User: The target is a carrier domain-containing protein: MATKTEQLRAWLTGLHQEPVTVDDETDLIESGLVTSLQFVQMVMEIERIHGTKLEPGVITIEKMRTVKAIEEAVFQPQPEAV

The starting binder is a nanobody: QLQLQESGPGLVKPSETLSLTCTVSGGSISEGLVYWGWIRQPPGKGLEWIGHILLNQMTEYEPSLENRVTISVDTSKNQFSLKLSSVTAADTAVYYCAREDILVGDDHRGQGTLVTVSS

Computed backbone of the complex, before any changes:
Amino acid sequence: MATKTEQLRAWLTGLHQEPVTVDDETDLIESGLVTSLQFVQMVMEIERIHGTKLEPGVITIEKMRTVKAIEEAVFQPQPEAV
Amino acid sequence: QLQLQESGPGLVKPSETLSLTCTVSGGSISEGLVYWGWIRQPPGKGLEWIGHILLNQMTEYEPSLENRVTISVDTSKNQFSLKLSSVTAADTAVYYCAREDILVGDDHRGQGTLVTVSS
């Protein structure tokens, strides 16, 4: 069984006809790995993998910029410090 | 409630830069799958899409205008702007700022502001 993060990574690598490496720290936006249209498609795919719609506050450049940020914000959110 | 309000000069001289600002209230321009954009309606014509920006960073412009148009965001003021350079009389129009929420499918538009390009 693939984890949610593994499913997202597979989807990201499948966007291109040539092999690309997507690690946890790859900047998906600055690298050009996802275009504006592909970013919209990525959010829809994240919702499909996760099984629920994302709140607007999660959909920010900072939280969506890397696979690690997406994992922390969506798939495995961390408890807020008190 | 979400509100969009255009502001800027109503008269621009030919060859100068048209500059408009949209002030957004009731929502953040840096969150969500939301296009923040500009459209215009020349006298006696239909609506024309100018361009939009997603999450203050990812822009798309109408190809015929691409060399003259810049859309930018000031997150500290919750505003986005249009600059259209080298204007001619053909750029006279009512300009609207607009919001499109991709996931919900909602559209919102400002009241519009007439910009006349004239000597």

How does it sit on the target?

Advisor: All structures and binding outcomes here are computed, not measured. Numbering is sequential along each chain.

The nanobody covers a largely hydrophobic, helical patch. In CDR1, L33 rests against target F39, V40 and V43, while G32 makes backbone hydrogen bonds with target P56 and I59. In CDR2, L55 meets target F39, I59, T60 and I61, M58 covers target I29, S36 and F39, and Q57 touches target I61 and hydrogen-bonds to target E30 and R65. CDR3 sets I102 against target V40 and L103 against target M44.

User: What do S30->A and L33->V do in CDR1?

Advisor: Together they give a predicted loss. Binder S30 only grazes target I59 and T60, whereas L33 lies against target F39, V40 and V43. Valine may be too short for that patch, but the mutant cannot be placed reliably, so the cause stays open.

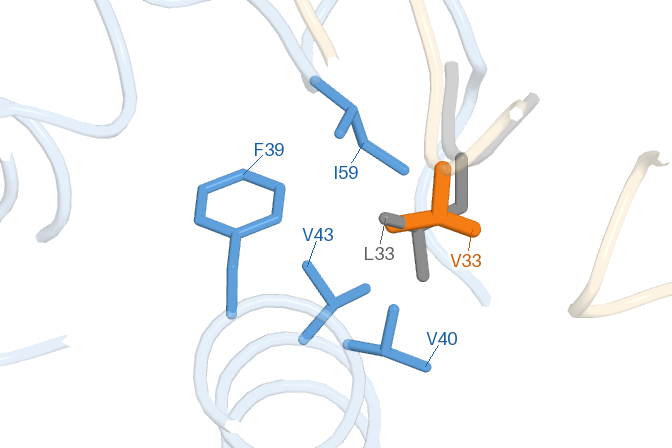
Binder L33->V is shown near target F39, V40, V43 and I59, with the old side chain gray, the new one orange and target residues blue. Each close-up shows one of several predicted models, with close polar atoms joined by dashes; a bond that most other predictions lack is treated as absent in the text.

User: And Y35->F, also in CDR1?

Advisor: This mutant scores above the start and becomes the running best. Tyrosine only brushes target S36 and V40, while phenylalanine packs against both, and binder M58 adds target T35. Removing the hydroxyl probably lets the ring settle closer.

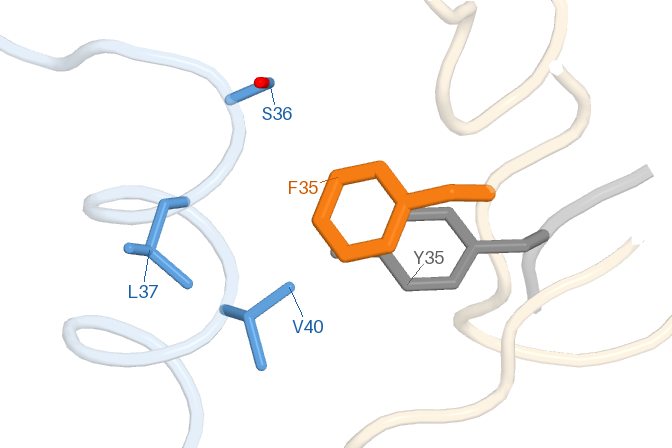
Binder Y35->F appears beside target S36, L37 and V40.

User: What about L103->R in CDR3?

Advisor: It brings a large predicted gain and is carried forward. Leucine contacts target M44 alone, whereas arginine also reaches V40. Its long hydrocarbon stem may span both while the charged tip stays solvated.

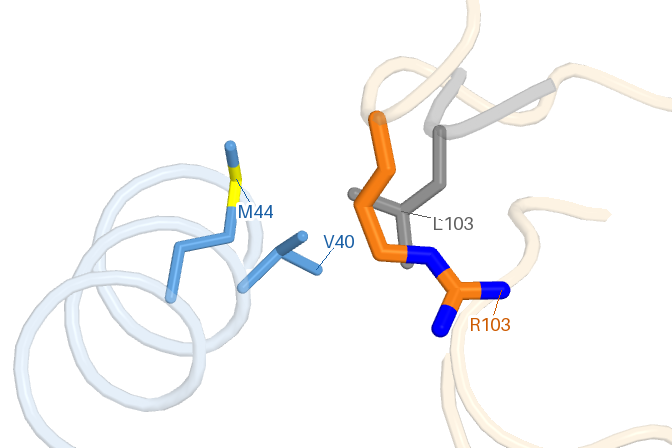
Binder L103->R is drawn with target V40 and M44.

User: How does Q57->W in CDR2 fare?

Advisor: It scores below the running best. Tryptophan keeps glutamine's contact with target I61 and adds I29, but binder L55 loses its hold on target I61. The bulky ring may displace its neighbor.

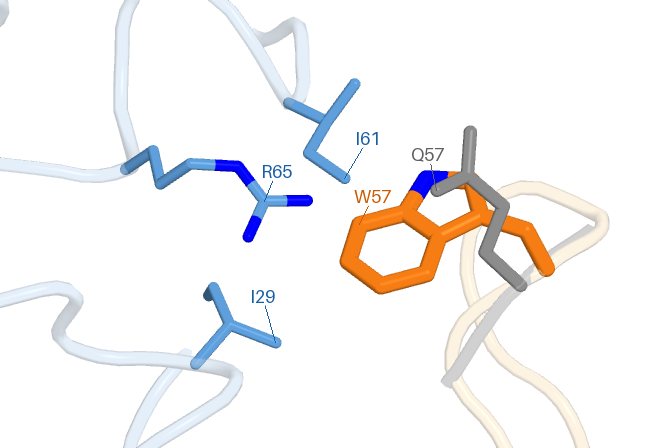
Binder Q57->W is shown with target I29, I61 and R65.

User: And nearby L55->I?

Advisor: The mutant is a poorer predicted binder. Both isomers touch target F39 and I61, so the contacts do not explain the difference.

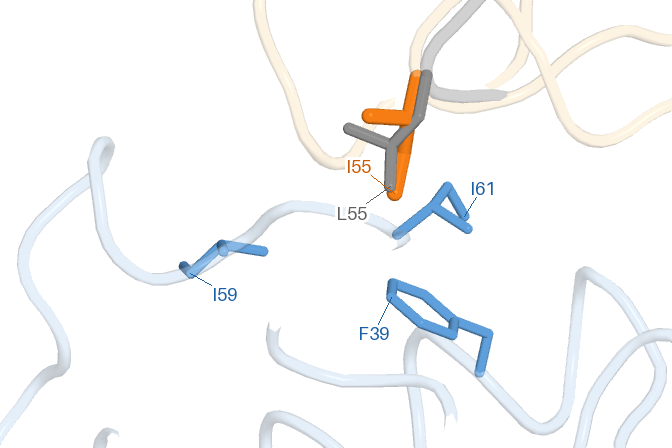
Binder L55->I appears with target F39, I59 and I61.

User: What happens with F35->I?

Advisor: The predicted loss is large. Phenylalanine covers target S36, L37 and V40, but isoleucine makes no lasting contact, probably for lack of reach. Binder H52 gains packing against target S36, while binder E60 loses a hydrogen bond to it.

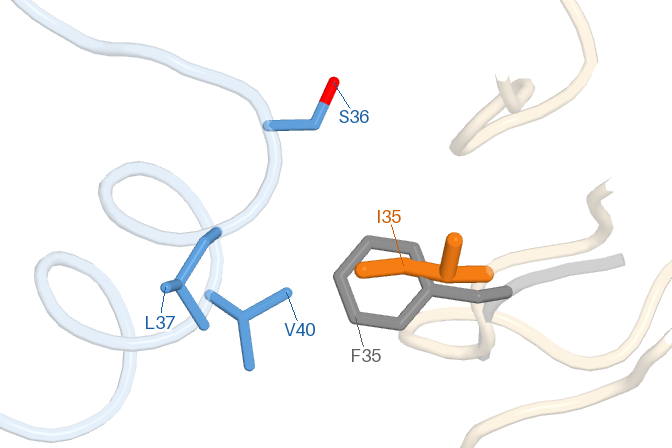
Binder F35->I is drawn beside target S36, L37 and V40.

User: What if F35->D comes with L54->F in CDR2?

Advisor: The pair scores below the running best. Aspartate gives up the ring's contacts, and binder position 54 keeps target S36 and F39 but loses V40. The nanobody shifts, gaining contacts through its E31 and G32 and shedding some through H52, L55 and M58. A charge probably suits this nonpolar patch poorly, though neither substitution is isolated.

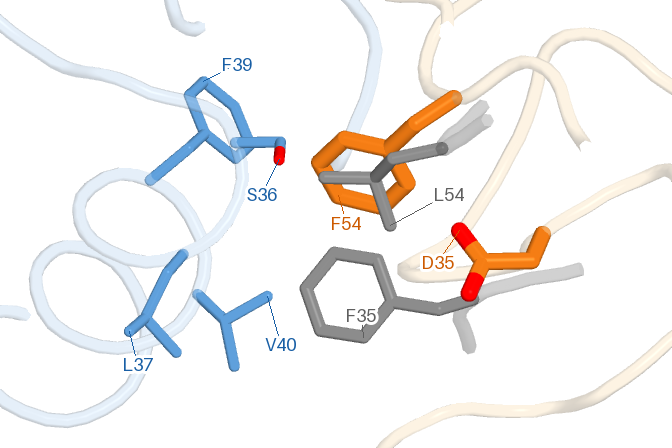
Binder F35->D and L54->F are shown with target S36, L37, F39 and V40.

User: And F35->L alone?

Advisor: That is a predicted loss. Leucine merely skims target S36, L37 and V40, where phenylalanine packs, suggesting that hydrophobicity cannot replace the ring's size and shape.

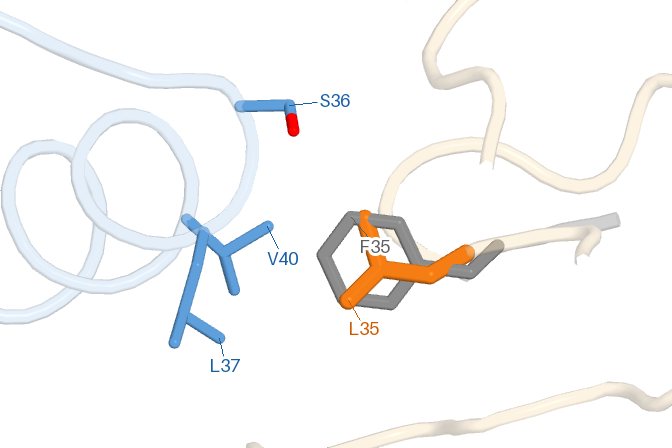
Binder F35->L appears near target S36, L37 and V40.

User: How about Q57->L with I102->L in CDR3?

Advisor: They make a poorer predicted binder. Binder position 57 still touches target I61, but 102 trades packing against target V40 for a glancing contact with L37. That trade may be the cost, and a new salt bridge from binder R103 to target E47 does not rescue the mutant.

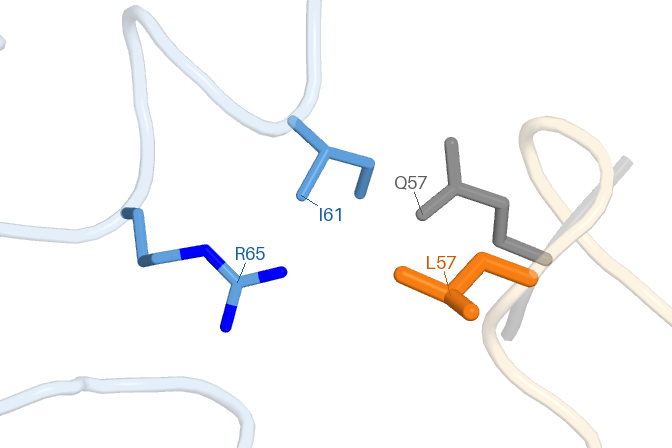
Binder Q57->L is drawn with target I61 and R65.

User: What of F35->L with M58->I in CDR2?

Advisor: This mutant scores below the running best. Isoleucine retains methionine's contacts with target I29, S36, F39 and I61, while leucine again loosens the packing against target S36, L37 and V40. Since F35->L loses on its own, the effect of M58->I is unclear.

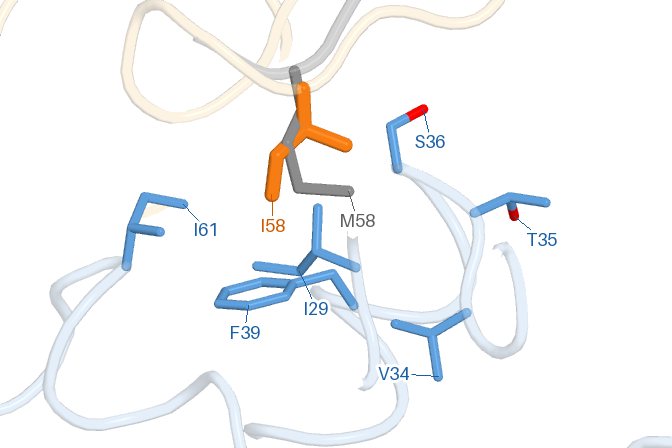
Binder M58->I is shown among target I29, S36, F39 and I61.

User: And Q57->E with I102->P?

Advisor: The pair yields a predicted gain, and both join the running best. Glutamate keeps the contact with target I61, proline keeps target V40, and binder H52 adds packing against target S36. Proline may stiffen CDR3, and glutamate may complement nearby target R65, but neither can be credited separately.

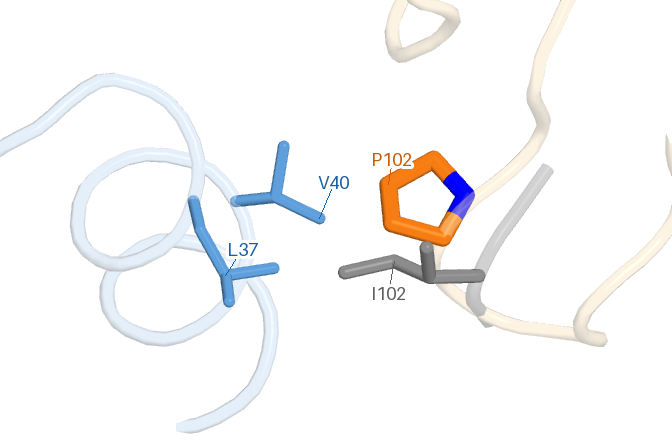
Binder I102->P appears beside target L37 and V40.

User: What do F35->L and P102->L do together?

Advisor: They score far below the new running best. Leucine at binder position 35 loses target S36 and only grazes L37 and V40, while 102 still meets target V40. Binder H52 and R103 also lose packing against target S36 and V40, respectively, so the loosening seems to spread.

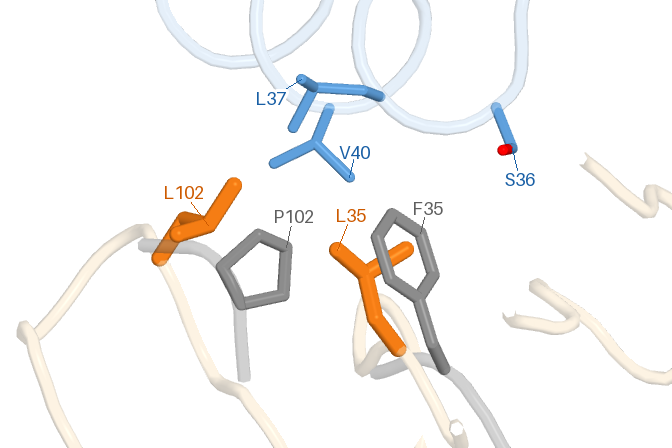
Binder F35->L and P102->L are drawn with target S36, L37 and V40.

User: How about H52->T and E60->T in CDR2?

Advisor: The result is a much poorer predicted binder. Binder H52 and E60 both hydrogen-bond to target S36, with E60 also engaging its backbone. Threonine at 52 has no stable contact, and threonine at 60 keeps a bond to the serine but loses the backbone one. The shorter side chains probably cannot span this polar network.

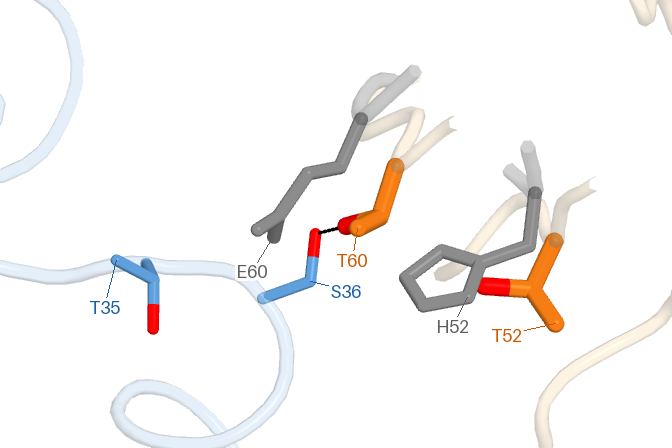
Binder H52->T and E60->T are shown beside target T35 and S36.

User: And F35->T with L55->V?

Advisor: A large predicted loss follows. Threonine forfeits the ring's packing against target S36, L37 and V40, and valine keeps target F39 and I61 but drops T60. Both side chains shrink, plausibly leaving the interface underfilled.

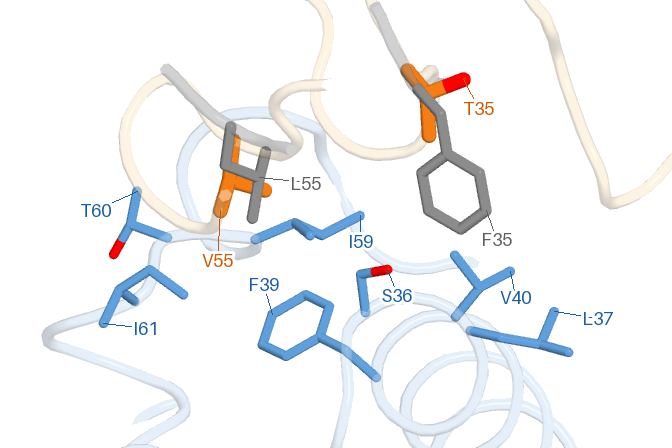
Binder F35->T and L55->V appear with target S36, L37, F39, V40, T60 and I61.

User: What does M58->R do?

Advisor: It scores far below the running best. Arginine keeps target I29, T35 and I61 and hydrogen-bonds to the backbone of target V34, but abandons target S36 and F39. Binder H52 also loses its hydrogen bond to target S36. The charged group probably turns away from the nonpolar site that methionine fills.

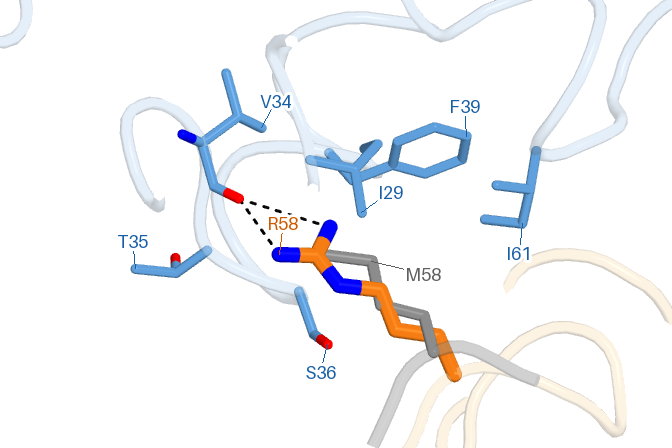
Binder M58->R is drawn among target I29, V34, T35, S36, F39 and I61.

User: And L55->Q?

Advisor: This mutant is a far poorer predicted binder. Leucine's packing against target F39, T60 and I61 gives way to a faint touch on I59. Binder N56 replaces E57 against target I61, and binder H52 and E60 each lose an interaction with target S36. A polar amide seems ill suited to this hydrophobic surface.

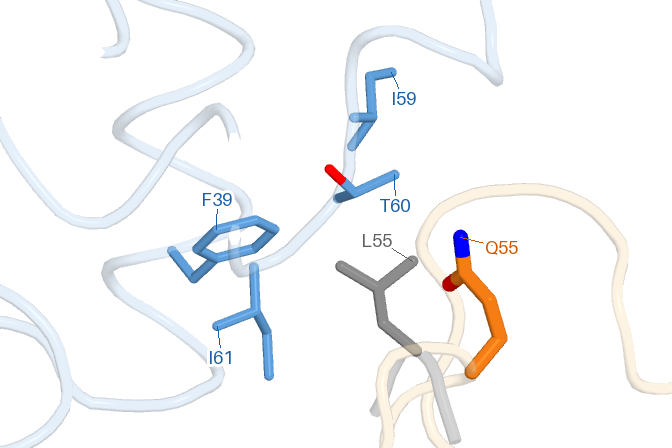
Binder L55->Q is shown with target F39, I59, T60 and I61.

User: Which design ranks highest overall?

Advisor: The one carrying Y35->F, Q57->E, I102->P and L103->R scores far above the start, with a confidently modeled interface. Its sequence is: QLQLQESGPGLVKPSETLSLTCTVSGGSISEGLVFWGWIRQPPGKGLEWIGHILLNEMTEYEPSLENRVTISVDTSKNQFSLKLSSVTAADTAVYYCAREDPRVGDDHRGQGTLVTVSS

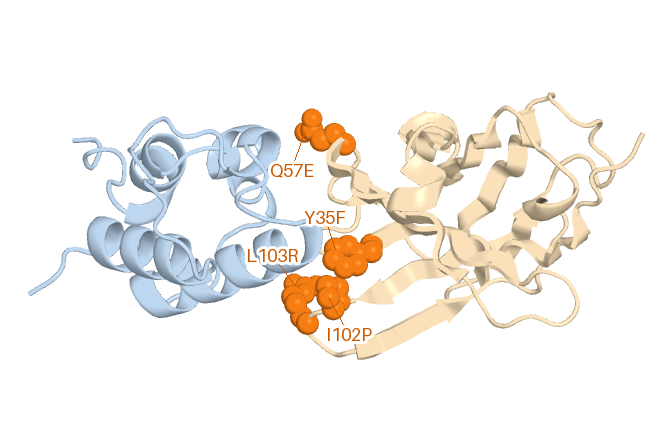
The whole final complex shows the target pale blue, the binder pale orange and the side chains that differ from the start as orange spheres.

User: What does this target want from a binder?

Advisor: The predictions favor nonpolar cover around target F39, V40 and I61, supplied by binder L33, F35, L54, L55 and M58. Among the variants compared, phenylalanine does best at 35, leucine at 55 and methionine at 58. Beside that patch, target S36 takes hydrogen bonds from binder H52 and E60. Arginine is favored at binder position 103, across target V40 and M44, as is the pairing of binder E57 and P102.

The predictions disfavor non-aromatic residues or tyrosine at binder position 35, beta-branched or polar residues at 55, tryptophan at 57, arginine at 58, and shortening 52 and 60 together.